Side-chain substitutions in a minibinder against a PAS domain protein

The target is a PAS domain-containing protein from Parvibaculum, possibly one domain of a larger chain.

Target sequence: MAFDDLLMRISNKALRDVAIHWNEARGQRRMPGWSDISPRAIARHLPLIWSWKYDALADVFIGRLAGEEIVQAFGENLRGKTGEEFFKNRGGEVLLARHRRVVTEPAIYHGQGAVFAHARRIVMGERIILPLAEDGEEGDGILGVTIYNFTDAGDDGGTSREDYAAEKGEFIPL

The binder is a 64-residue helical miniprotein.

Starting design: SYKVKDESISVLINMLLDNFPYRFTKKDLKRFKELGKLYKKGEITEEQKEELKKLIDKYVNQFQ

Predicted starting complex, target first:
């Protein structure tokens, strides 16, 4: 799938804006580095943005930053935590495996549907996860953007059985 | 031009200091670190907070 086809599949403007900047920042390389990401280009979307560093030798994600809406969704900030610490008791195996595919293949991940489900709380939304490499080749991080369309968990008991779609995601090889 | 919103102050302090400290003048970097510390401790005055936001705006707007 070409990058332009991916852009047409992204429905949320913030995700599209960040993906466009990521693509411009990489130029002819497979991926941009974190240092290539412009604070100005992403600043208006920062509440929805998150990022992890990836140590390939240790196979460990270390939290880099999380915007306020990401912190609110999880109830804690990922900055400085390992992925294993942060996702403990949250179904982290799926999320960490997804992040590993993005950073190591490398690939872009795009998904929509039930992007968060915890303790009977289902949150519909859309996310994109973009790999980073300072050298343009060996993945050393990820840049994510997630929009949460919050639905009241108490009210969702009946609603969640009817029209909530499981997250449908795809990996776009680079 | 970009103007920082309060909910993004902490994230932008971290991003600018982690990756772009070399873009600051020596004077501005020293002041920015001082104000960032006060902000994160919740000890910043309103005048200092406005100074911090102006510094964030200045260095974010240097990017494309």
């Amino acid at each position: 799938m070409a990058f332009d086809d991916l852009l047409m599949r992204i429905s949320n403007k913030a995700l599209r804006d960040v993906a466009i900047h990521w693509n411009e920042a990489r130029g002819q390389r497979r991926m941009p580095g974190w240092s290539d990401i412009s604070p100005r280009a992403i600043a208006r979307h920062l509440p929805l943005i998150w990022s992890w560093k990836y140590d390939a030798l240790a196979d460990v994600f270390i939290g880099r930053l999380a915007g306020e809406e990401i912190v609110q969704a999880f109830g804690e900030n990922l900055r400085g935590k390992t992925g294993e610490e942060f996702f403990k008791n949250r179904g982290g195996e799926v999320l960490l495996a997804r992040h590993r595919r993005v950073v190591t293949e490398p690939a872009i991940y795009h998904g929509q549907g039930a992007v968060f489900a915890h303790a009977r709380r289902i949150v519909m939304g859309e996310r994109i996860i973009l790999p980073l490499a300072e050298d343009g080749e060996e993945g050393d991080g990820i840049l994510g953007v997630t929009i949460y369309n919050f639905t009241d968990a108490g009210d969702d008991g009946g609603t969640s059985r009817e029209d909530y779609a499981a997250e449908k995601g795809e990996f776009i090889p680079l | 031009s970009y103007k920082v919103k309060d909910e993004s102050i902490s994230v932008l302090i971290n991003m600018l200091l982690d990756n772009f400290p070399y873009r600051f003048t020596k004077k501005d970097l020293k002041r920015f670190k001082e104000l960032g510390k006060l902000y994160k401790k919740g000890e910043i005055t309103e005048e200092q907070k406005e100074e911090l936001k102006k510094l964030i705006d200045k260095y974010v707007n240097q990017f494309q």

The target's site includes a stretch of helix and loop from W34 to P47, strand residues I49 and R64 to A66, and the nearby G67, E68, E69 and R79. The binder meets it with its first and third helices and the loops at both ends. All structures here are computed, and every effect on binding comes from a calculated interface score rather than a measurement. Each mutant is compared with the parent, meaning the best design so far.

1. The first substitution is L12E, in the binder's first helix, where leucine packs against target L46. The mutant is far inferior by the score, and no reliable bound arrangement emerges. A carboxylate pressed against a leucine would give up water without gaining a polar partner, which probably explains the result.

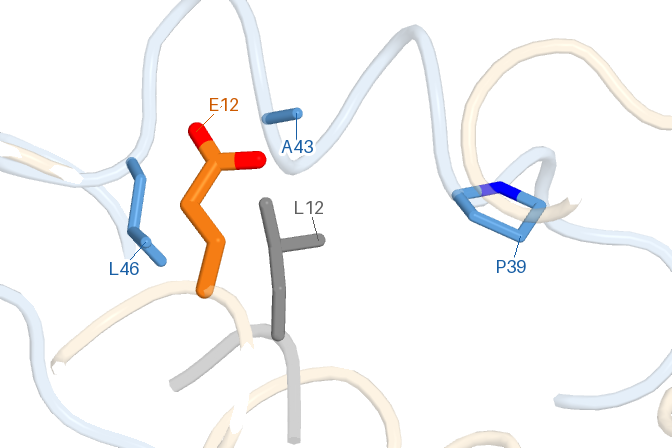
L12E near target P39, A43 and L46, with the old side chain gray, the new one orange and target residues blue. In every panel, a dashed line is a polar contact in that particular model; the discussion ignores those that don't recur across predictions.

2. N61E alters the third helix, where the asparagine shares a backbone hydrogen bond with target R40. The modelled interface deteriorates sharply. Glutamate forms a salt bridge with R40 in place of that bond, but binder F63 loses its own backbone bond with R40 and its contact with target S38, while binder F20 leaves target S35. The new charge pair seems to come at the expense of the surrounding fit.

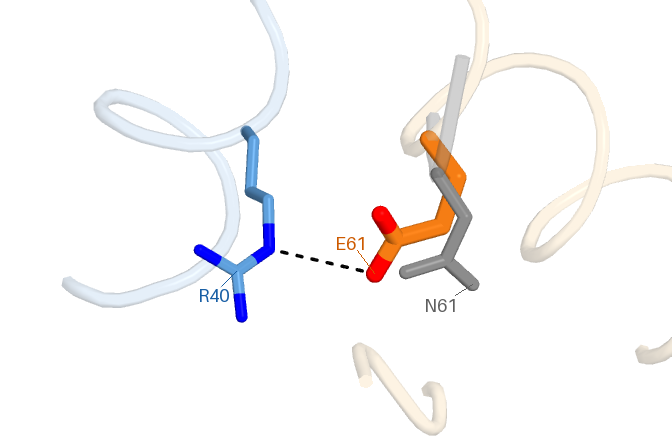
N61E beside target R40.

3. N14E replaces a first-helix asparagine that rests against target R79. By the score, mutant and parent are about level, so the parent stays. Glutamate keeps the contact and adds a salt bridge with R79. Such a pair may gain little if water already solvates both charges well.

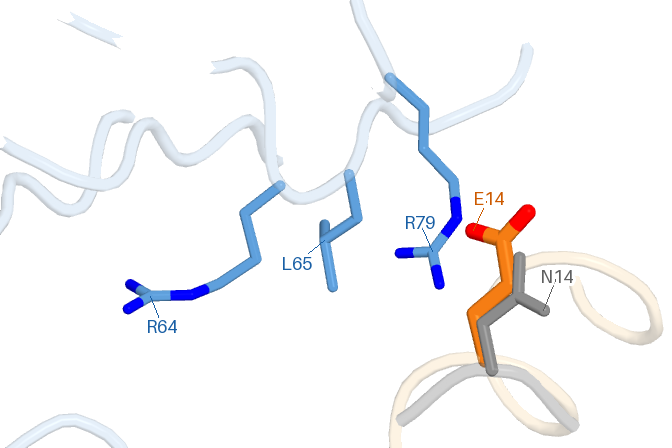
N14E with target R64, L65 and R79.

4. E7L and F20L arrive together in the first helix. Binder E7 lies against target P47, and F20 against target S35 and P39. This mutant is greatly inferior by the score and cannot be placed confidently on the target. Losing an aromatic ring against proline could matter, as could losing a surface charge, but the two effects cannot be separated.

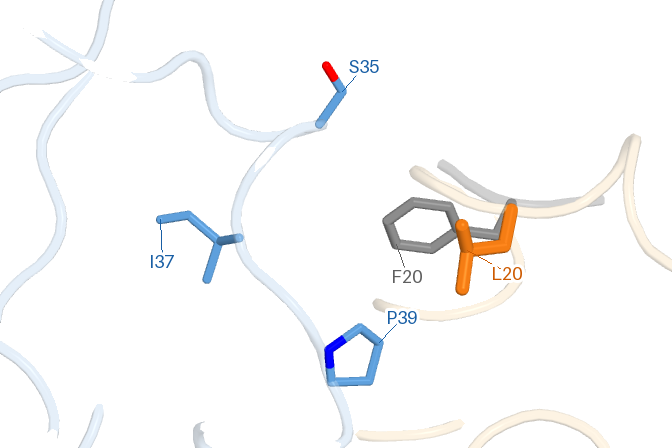
F20L near target S35, I37 and P39.

5. The next mutant combines E7K and N14Y, replacing the residues that touch target P47 and R79, respectively. The modelled interface improves, and both substitutions pass into the new parent. Lysine reaches target E68 and forms a salt bridge with E69, while tyrosine packs on R79. Binder F63 gains packing on target R40, although binder D18 loses its salt bridge with R79, and binder M15 and F20 lose touch with target I42 and S35, respectively. Removing a negative charge near two glutamates is plausibly helpful, as is laying a ring against arginine, but neither substitution can be credited alone.

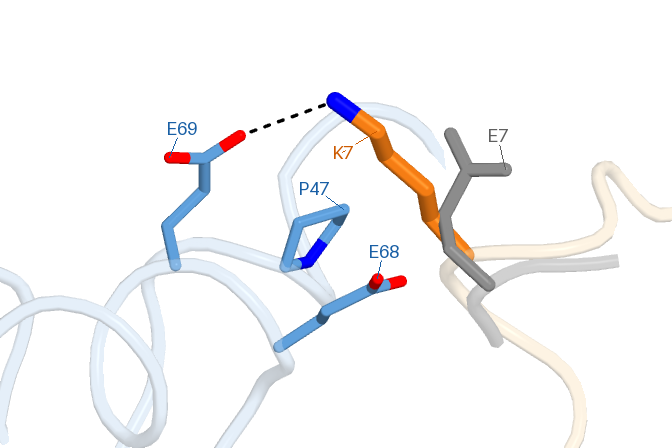
E7K with target P47, E68 and E69.

6. Y2R changes a tyrosine in the N-terminal loop that packs on target A43, and S8V changes a first-helix serine against target L46. The score puts this mutant far below the parent, with no dependable bound structure. Arginine might be repelled by target R40, or the branched valine might crowd L46; either or both could be responsible.

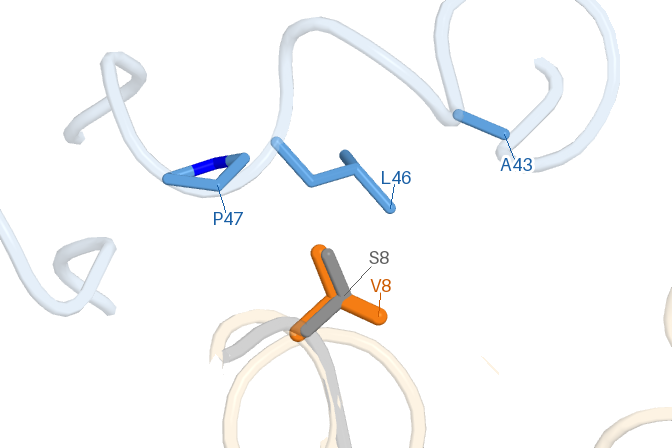
S8V near target A43, L46 and P47.

7. V11W and Q64W introduce two tryptophans. Binder V11 sits against target L46 and L65, whereas the terminal Q64 only grazes target R40. The modelled interface deteriorates severely, and the binder's placement becomes uncertain. Crowding at position 11 is a reasonable suspicion, given the size of an indole, though Q64W may contribute.

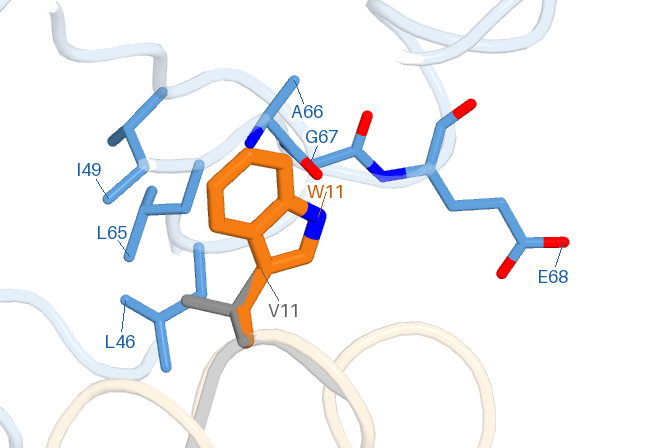
V11W laid onto the parent's pose, among target L46, I49, L65, A66, G67 and E68.

8. Y2V acts alone on the loop tyrosine that touches target A43. The mutant proves far inferior by the score. Valine still packs on A43, so the contacts do not explain the loss. The ring's broad surface or its hydroxyl may supply something that a small aliphatic group cannot.

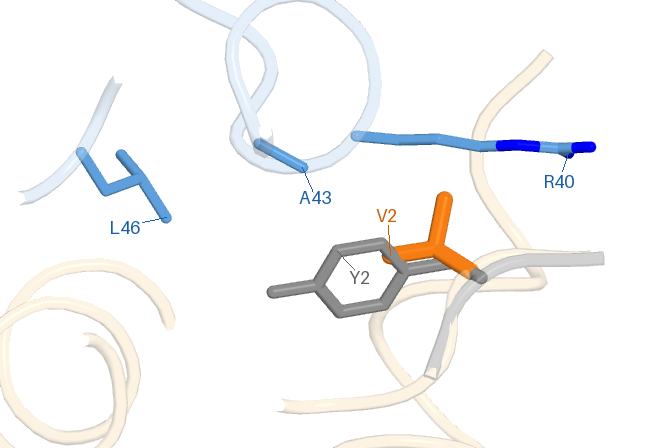
Y2V with target R40, A43 and L46.

9. V60F enlarges a third-helix valine that, in this parent, packs on target R40. The modelled interface deteriorates markedly. Yet phenylalanine touches target P39, R40 and A43, and binder V11, Y14 and D18 gain contacts with target I49, L65 and R79, respectively, while binder N61 loses its backbone bond with R40. These contacts offer no clear explanation; perhaps the rigid ring forces a less favorable seating.

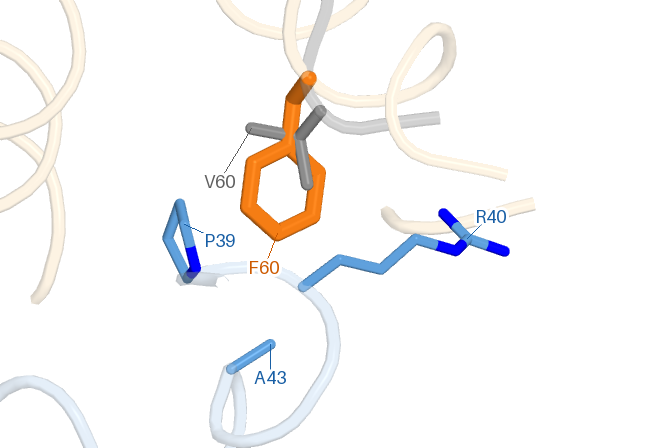
V60F with target P39, R40 and A43.

10. V11L adds one carbon to the side chain lying against target L46 and L65. The mutant is inferior by the score. Leucine keeps L46 but trades L65 for target A66. Binder M15, D18 and F20 pick up contacts with target I42, W34 and S35, respectively, whereas binder S8 leaves L46 and F63 stops packing on target R40. The longer side chain appears to shift the helix, suggesting little spare room here.

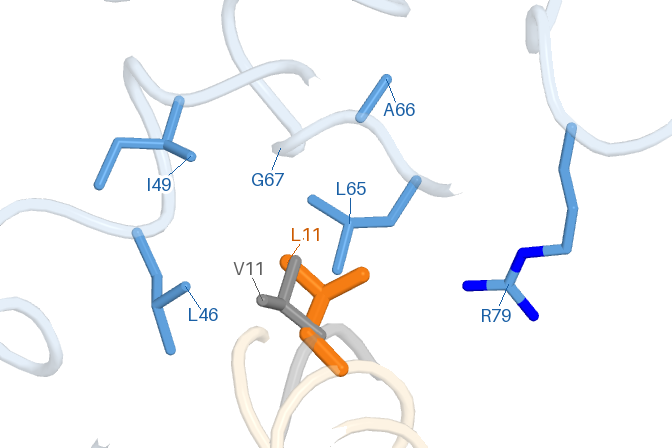
V11L among target L46, I49, L65, A66, G67 and R79.

11. V60M returns to the valine against target R40. This mutant is superior by the score and becomes the parent, carrying K7, Y14 and M60. Methionine packs on both target P39 and R40, binder Y2 now reaches R40, and binder Y14 reaches target L65. Binder N61 and F63 both lose their backbone bonds with R40, so those bonds are evidently dispensable in this setting. A flexible, unbranched chain probably fills space that valine leaves open while adapting better than phenylalanine.

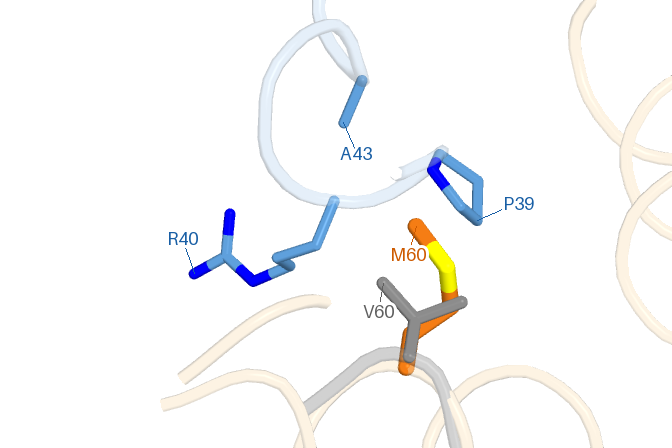
V60M with target P39, R40 and A43.

12. L12E is now made in the updated parent, where the leucine still contacts target L46. Once again the modelled interface deteriorates drastically, leaving no trustworthy complex. The same result in two backgrounds supports the inference that this position needs a nonpolar side chain.

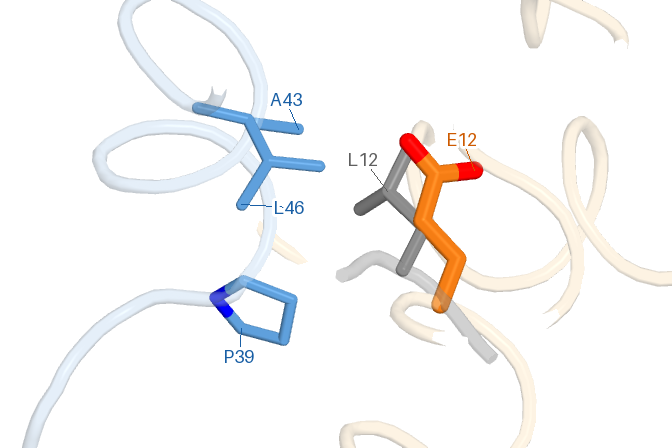
L12E near target P39, A43 and L46.

13. Y2L replaces the tyrosine, which now packs on both target R40 and A43. By the score, the mutant is much inferior. Leucine retains A43 but loses R40. Since valine also fares badly, even in a parent without the R40 contact, hydrophobicity alone seems insufficient, and tyrosine's size or shape probably matters.

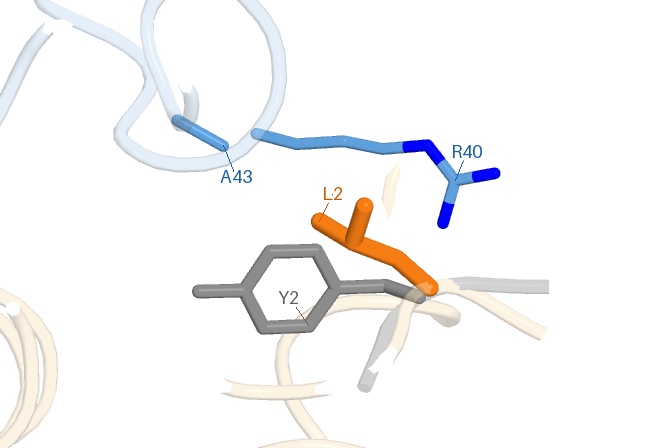
Y2L with target R40 and A43.

14. L12F and M15I change neighbors on one face of the first helix. Binder L12 contacts target L46, and M15 contacts target W34 and P39. The mutant is far inferior by the score, and its docking is unresolved. Both replacements are nonpolar, so shape is the likely problem: phenylalanine adds bulk, and isoleucine is shorter and more branched than methionine. Their individual effects remain unknown.

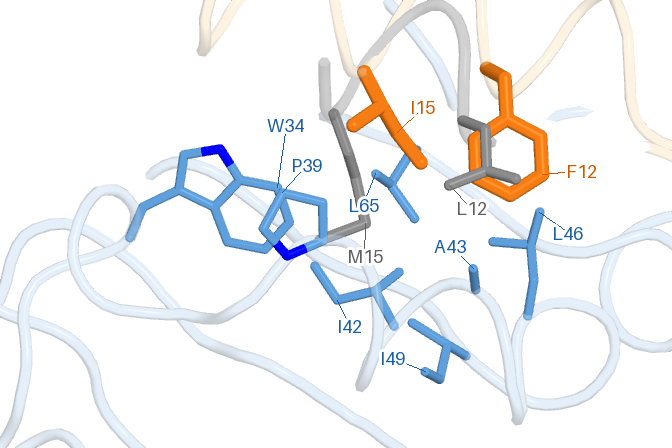
L12F and M15I among target W34, P39, I42, A43, L46, I49 and L65.

15. F20H is paired with G36A. Binder F20 packs on target P39, while G36, in the second helix, has no consistent target contact. The modelled interface deteriorates. Histidine only brushes target S35, I37 and P39, and alanine likewise makes no lasting contact. A smaller, more polar ring may cover the proline less well, although an effect of G36A on the binder's fold cannot be excluded.

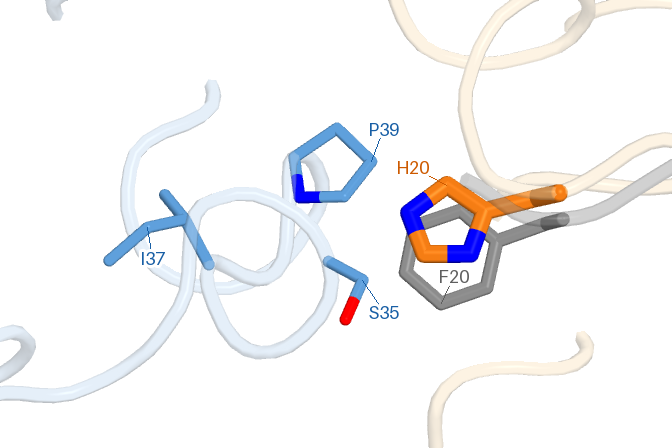
F20H near target S35, I37 and P39.

16. L16R changes a first-helix leucine that makes only glancing contact with target P39. The score ranks the mutant as greatly inferior. Arginine finds no stable target partner, and binder F63 loses P39, although binder V11 gains target I49. The leucine may support the binder's own packing, holding the contact residues in place.

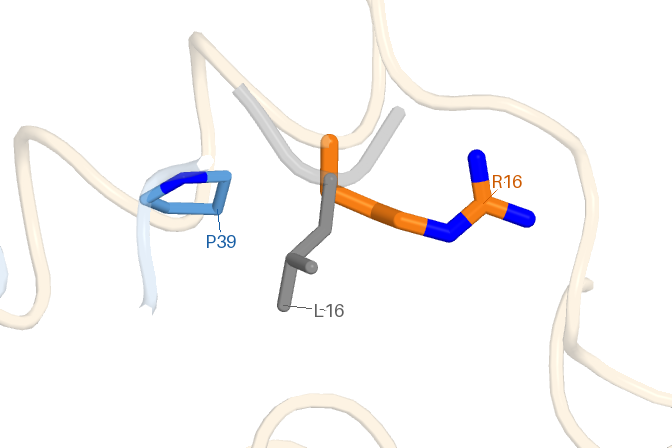
L16R near target P39.

17. K7H replaces the lysine that, in the current parent, packs on target P47 and E68 and forms a salt bridge with E69. The modelled interface is essentially unchanged, and the parent is retained. Histidine keeps both packing contacts without the salt bridge, suggesting that this charge pair adds little to predicted binding.

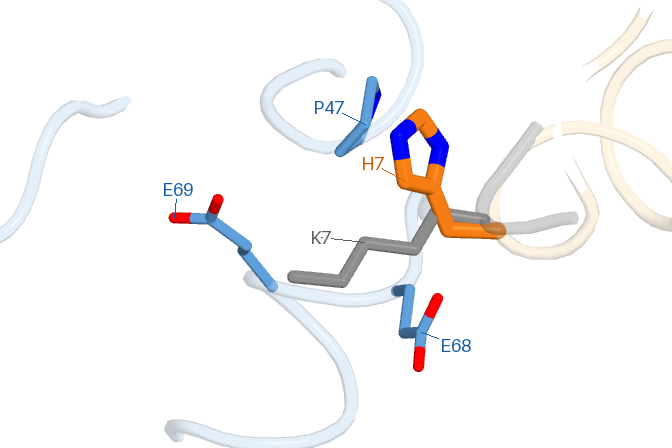
K7H with target P47, E68 and E69.

The best design overall is the mutant from paragraph 11, carrying E7K, N14Y and V60M. It is superior to the starting design by the score, and its interface is predicted with confidence.

Final design: SYKVKDKSISVLIYMLLDNFPYRFTKKDLKRFKELGKLYKKGEITEEQKEELKKLIDKYMNQFQ

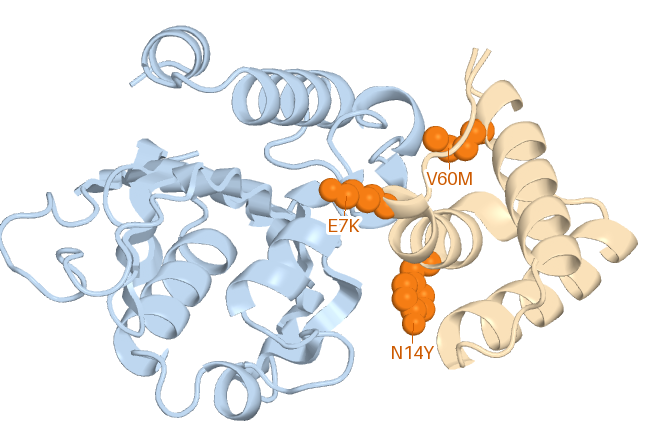
The final complex, with the target pale blue, the binder pale orange and the side chains changed from the start as orange spheres.

The predictions favor a closely fitted, largely nonpolar surface against this target. Binder S8, V11 and L12 meet target L46, with V11 also touching L65; position 11 appears to need a compact side chain and position 12 an uncharged, hydrophobic one. Binder M15 spans target W34 and P39, and binder N19 hydrogen-bonds to the W34 backbone. Around target P39, R40 and A43, the models prefer tyrosine at binder position 2 and flexible methionine at 60, alongside phenylalanines at 20 and 63. Evidence for S8, M15 and F20 comes only from paired substitutions, and N19 and F63 are untested.

Toward the other side, lysine and histidine at binder position 7 serve about equally beside target P47 and E68, and Y14 lies against target L65 and R79. The predictions argue against charge at binder positions 12 and 16, glutamate at 61, extra bulk at 11, a rigid ring at 60 and aliphatic replacements at 2. They favor preserving the fit over adding salt bridges, none of which shows a computed benefit on its own.